Q: What surface of the target does this nanobody cover? The target is a VOC family protein from Chloroflexota, possibly just one domain of it.

Target sequence: MAHQVVHFEIPAEDVQRAVQFYSRLFGWEMEEAPGYPDYYMFDSSGGQELQGGAVQKRQPGMESPVNYISVESVSQMVGRIRELGGEILMDKSPVPGMGWIAIFHDTEGNTFGLWEDDQSAA

Starting nanobody: QVQLQESGGGSVQAGGSLKLSCAASGRTFIIFKMGWFRQAPGQDREFVATIRLSGSTKYADSVKGRFTISRDNAKNTGYLQMNSLKPEDTAVYYCAALVFFPGPFGGLRLYWGQGTQVTVSS

A: It covers several strands and their neighbouring loops, including the target's hydrophobic M41, L50, M98 and W115 and acidic E29, E31 and D43. Numbering runs sequentially along each chain, not by an antibody scheme. All structures and outcomes here come from a prediction model, and real binding may differ.

Q: Each variant is made from the incumbent, the best design so far, and compared with it. What does R27→K do in the nanobody's CDR1?

A: Predicted binding is about unchanged, so the starting design stays. The arginine only grazes target P96, and the lysine finds no steady partner, suggesting little is at stake.

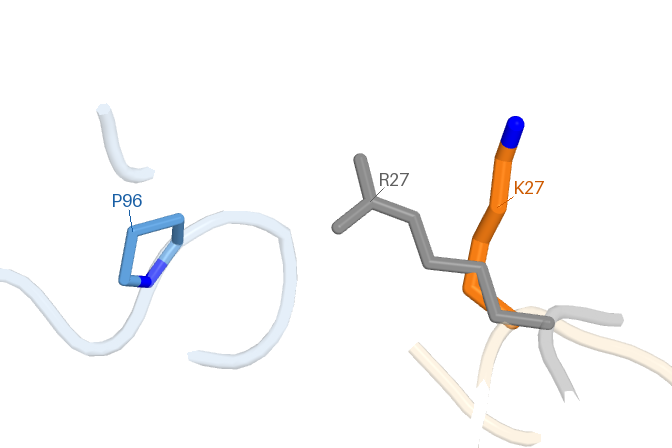
R27→K beside target P96, with the old side chain gray, the new one orange and target residues blue. Here and below, any dashes link polar atoms that lie close in one sampled model; only those that persist from model to model count as bonds in the text.

Q: What about L110→S in CDR3?

A: It is predicted to strengthen binding and becomes the incumbent. Leucine rests against target L50, which serine hardly reaches. Meanwhile, binder A96 settles against L50 and binder Q1 gains a backbone hydrogen bond with target G97. The smaller side chain may let the nanobody seat better.

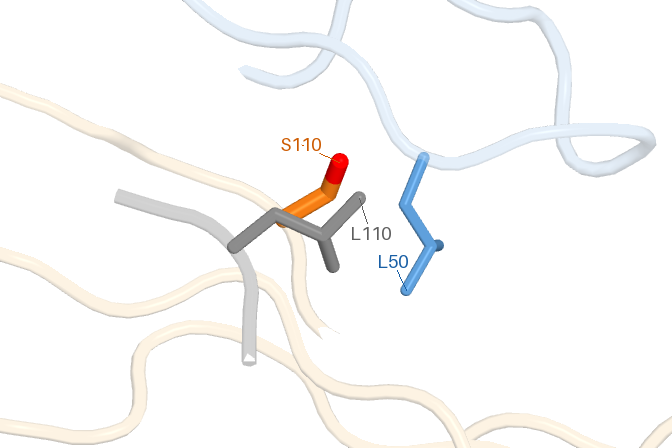
L110→S with target L50.

Q: And R109→I, next door?

A: The prediction is about level, and the incumbent stays. Isoleucine lies against target V6 and W115, as arginine does, so nonpolar contact may matter more here than charge.

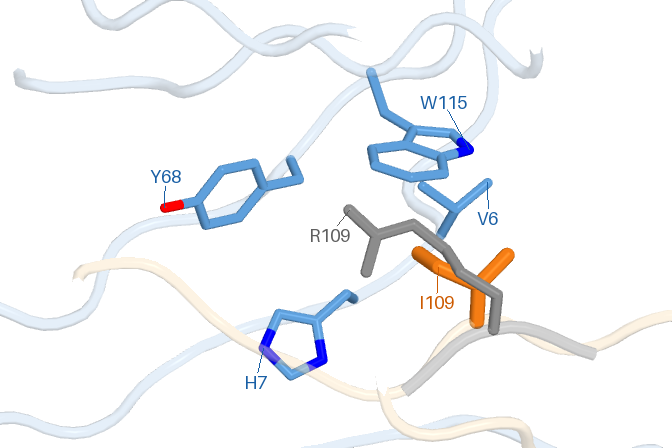
R109→I with target V6, H7, Y68 and W115.

Q: How does L108→F fare in the same loop?

A: It is predicted to bind far more weakly and is dropped. Leucine fits against target H7, M41, G52 and G53, and its backbone hydrogen-bonds to H7. With phenylalanine there is no reliable placement to inspect, though the ring may be too bulky for that space.

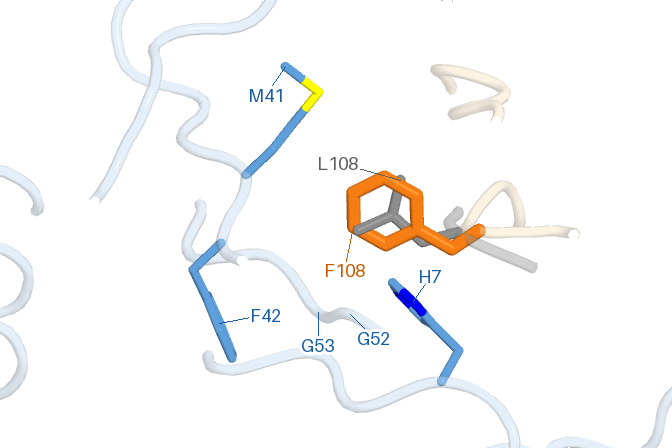
L108→F with target H7, M41, F42, G52 and G53.

Q: What happens with R109→S?

A: It falls far behind in the prediction, so arginine stays. The modelled arrangement is too uncertain to read contacts from. Serine is plausibly too short to cover target V6 and W115 as arginine and isoleucine do.

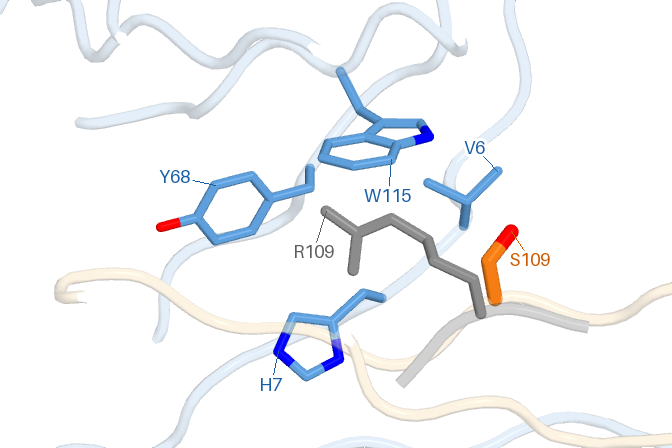
R109→S with target V6, H7, Y68 and W115.

Q: Suppose T28→E in CDR1, S54→G in CDR2 and A96→Y in CDR3 come together?

A: The combination is predicted to weaken binding and is discarded. Position 28 skims target M98 either way. Glycine keeps the backbone hydrogen bond to target E31 but loses serine's side-chain bond, while tyrosine touches target L50 as alanine does. No single mutation can be blamed.

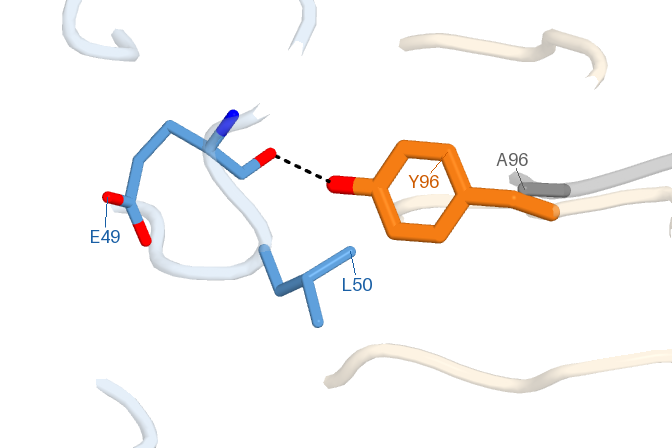
A96→Y with target E49 and L50.

Q: What does F101→K do in CDR3?

A: This variant is predicted to bind more weakly, so phenylalanine stays. Both side chains contact target M98, but a charged tip probably suits that greasy neighbour less well. Binder R109 also loses target V6, and binder Y111 loses its hydrogen bond to target D117.

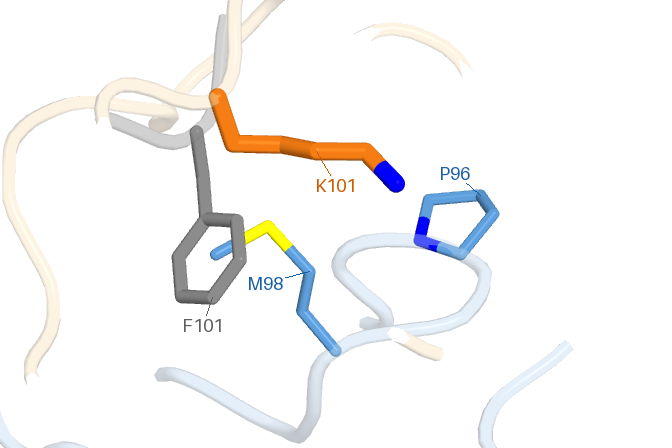
F101→K with target P96 and M98.

Q: And R109→K?

A: It is predicted to weaken binding sharply and is not kept. Lysine retains target W115 and gains a salt bridge with target D117, but leaves V6, while binder L108 loses side-chain contact with target H7 and G53. Arginine and isoleucine both reach V6, which may be what distinguishes them.

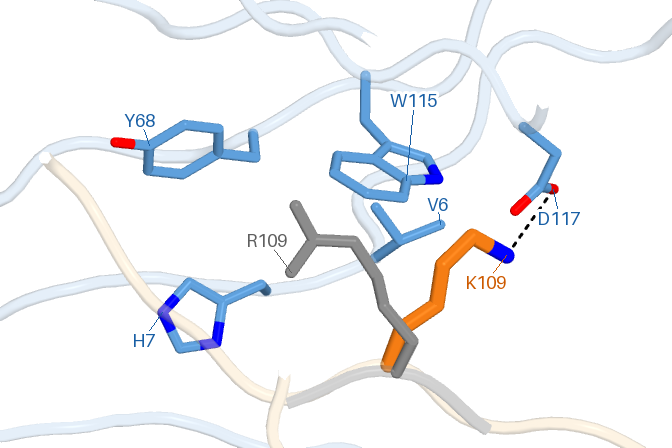
R109→K with target V6, H7, Y68, W115 and D117.

Q: How about A97→L, at the base of CDR3?

A: Predicted binding hardly moves, and the incumbent stands. Both residues only brush target L50, so the extra bulk seems to add nothing to the interface.

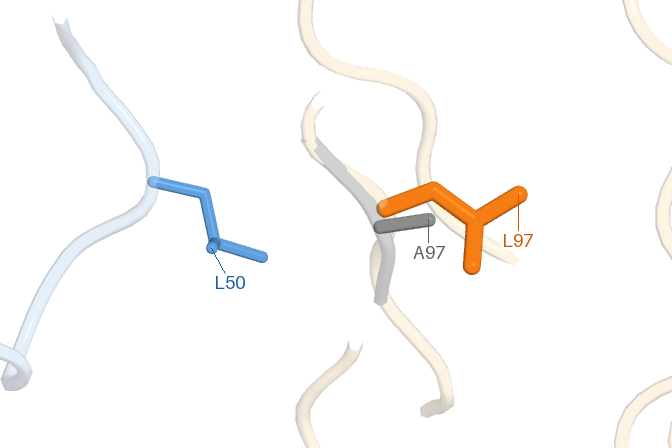
A97→L with target L50.

Q: What comes of L108→T?

A: It comes out roughly even in the prediction, so leucine remains. Threonine gives up target M41, G52 and G53, but keeps the contact and backbone bond with H7 and adds a hydrogen bond to the target's V6 backbone. That bond may offset the lost packing, as may binder I30 reaching target A33 and M41.

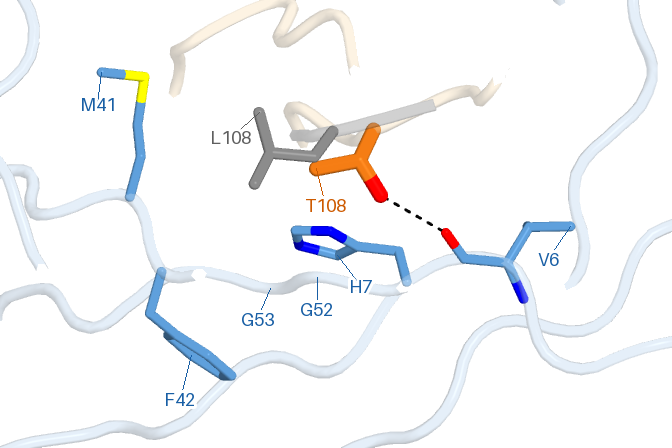
L108→T with target V6, H7, M41, F42, G52 and G53.

Q: And R27→Y in CDR1?

A: No real change in binding is predicted, and it is not adopted. The incumbent's arginine touches target G97, whereas tyrosine spreads across P96, G97 and M98. The broader contact brings no evident benefit.

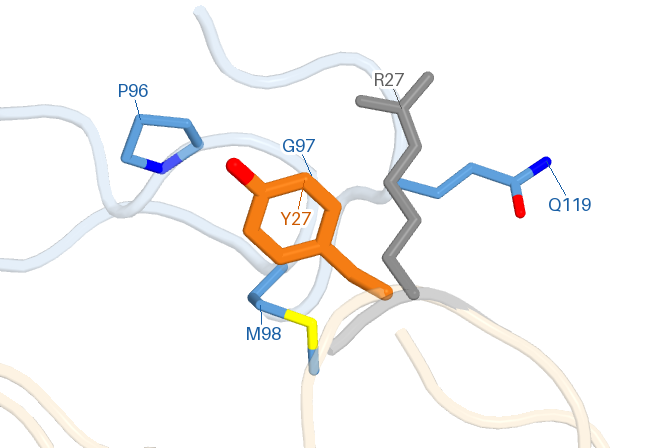
R27→Y with target P96, G97, M98 and Q119.

Q: What does G107→S do in CDR3?

A: It is predicted to bind much more weakly, so glycine stays. Glycine scarcely meets target H7 and Y39, while serine presses against H7. Binder R109 gains a salt bridge with target D117, and binder Q1 loses its bond to target G97. These shifts hardly explain so large a drop; the loop may need a backbone shape that favors glycine.

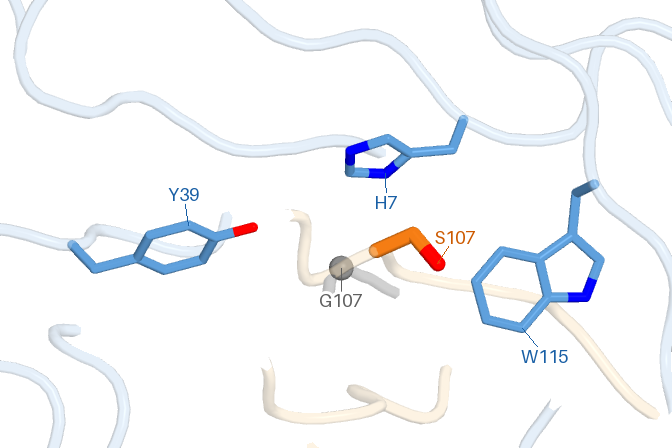
G107→S with target H7, Y39 and W115.

Q: What about F101→I?

A: This variant comes out ahead in the prediction and becomes the incumbent, carrying L110→S along. Isoleucine keeps target M98 and also reaches W115, while binder Y111 now leans on target D117. Fuller coverage of the hydrophobic patch is a plausible reason.

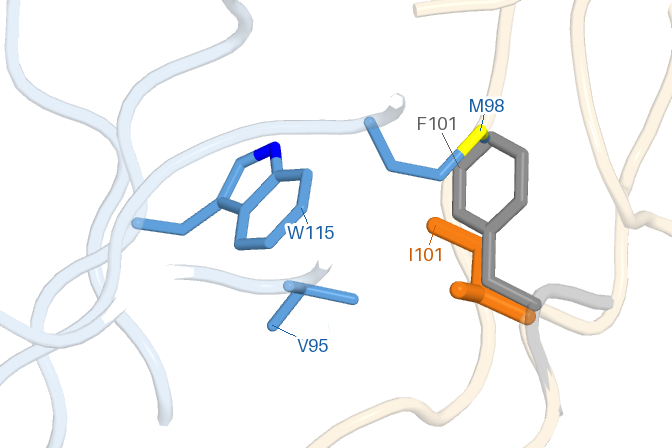
F101→I with target V95, M98 and W115.

Q: How do L53→N and S54→D in CDR2 fare with Y111→N in CDR3?

A: Together they are predicted to weaken binding, and none is kept. Position 53 trades packing against target P34 for contact and a hydrogen bond with target E31. Aspartate 54 loses the backbone bond to E31 and puts a negative charge near it. Asparagine 111 loses tyrosine's hold on target D117. Any of these could contribute.

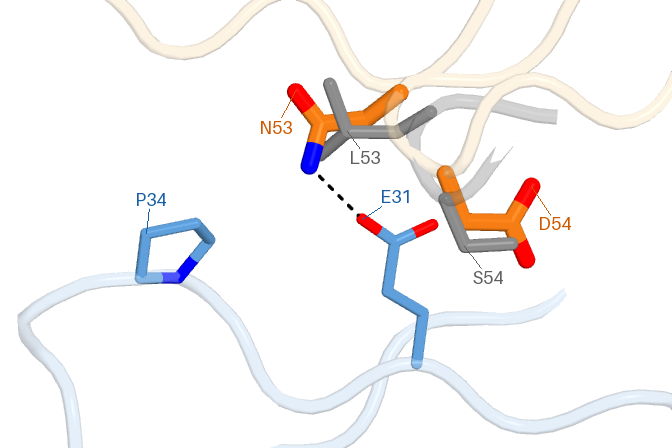
L53→N and S54→D with target E31 and P34.

Q: And S54→Y with L108→N and Y111→L?

A: That set comes out far behind in the prediction, leaving the incumbent in place. Tyrosine 54 lies against target E31 without the backbone bond. Asparagine 108 hydrogen-bonds to target H7 and G52 but loses M41 and G53, and leucine 111 lets go of target D117. Binder Q1 also loses its backbone bonds with target G97 and M98. The individual effects cannot be separated.

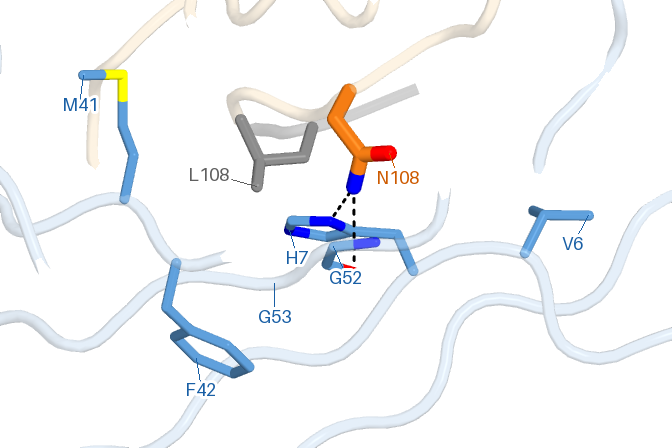
L108→N with target V6, H7, M41, F42, G52 and G53.

Q: What about R27→K, S54→D and I101→F together?

A: This variant is predicted to bind more tightly and becomes the incumbent. Lysine 27 touches target G97 as arginine does. Aspartate 54 keeps the backbone bond to target E31 and nestles against it despite their like charges. The restored phenylalanine 101 covers target V95 as well as M98 and W115. That wider coverage may help, but isoleucine leads in the earlier direct comparison, so no mutation earns the credit alone.

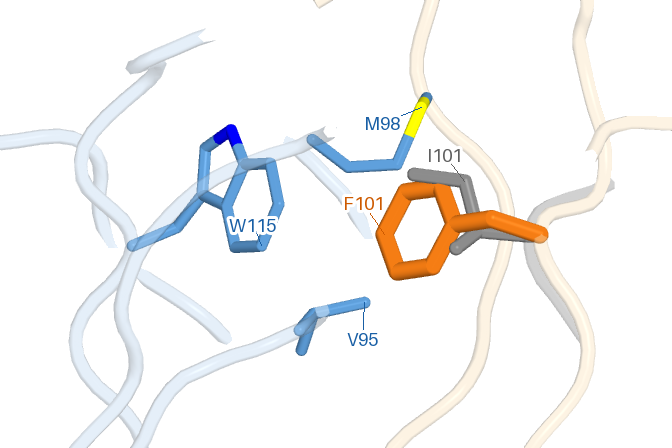
I101→F with target V95, M98 and W115.

Q: Which design is best overall?

A: That last variant, which differs from the start by R27→K, S54→D and L110→S. It is predicted to bind far more tightly than the starting design, with a confidently modelled interface.

Final nanobody: QVQLQESGGGSVQAGGSLKLSCAASGKTFIIFKMGWFRQAPGQDREFVATIRLDGSTKYADSVKGRFTISRDNAKNTGYLQMNSLKPEDTAVYYCAALVFFPGPFGGLRSYWGQGTQVTVSS

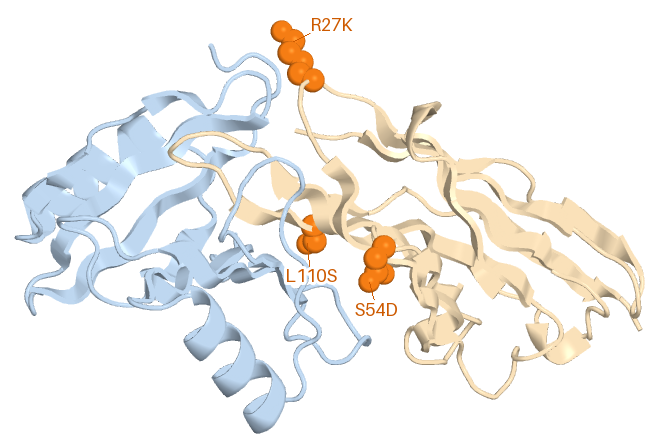
The final complex, with the target pale blue, the binder pale orange and side chains that differ from the start as orange spheres.

Q: So what does this target want from a binder?

A: The predictions favor a largely hydrophobic CDR3. Position 101 suits phenylalanine or isoleucine against target M98 and W115, and 109 suits arginine or isoleucine spanning target V6 and W115. Position 108 takes leucine or threonine beside target H7, with glycine at 107 and a small serine at 110 near target L50.

Other contacts are modelled but never tested by mutation. Binder F32, L98, F100 and F105 supply packing, while binder K33, R52 and K58 pair with the target's acidic D43, E31 and E29. Binder Y111 hydrogen-bonds to target D117 and may be worth keeping, though it is only ever replaced alongside other mutations.

The predictions disfavor lysine at 101, serine at 107, phenylalanine at 108, and serine or lysine at 109. Positions 27 and 97 tolerate the substitutions tried, with no clear gain from them alone.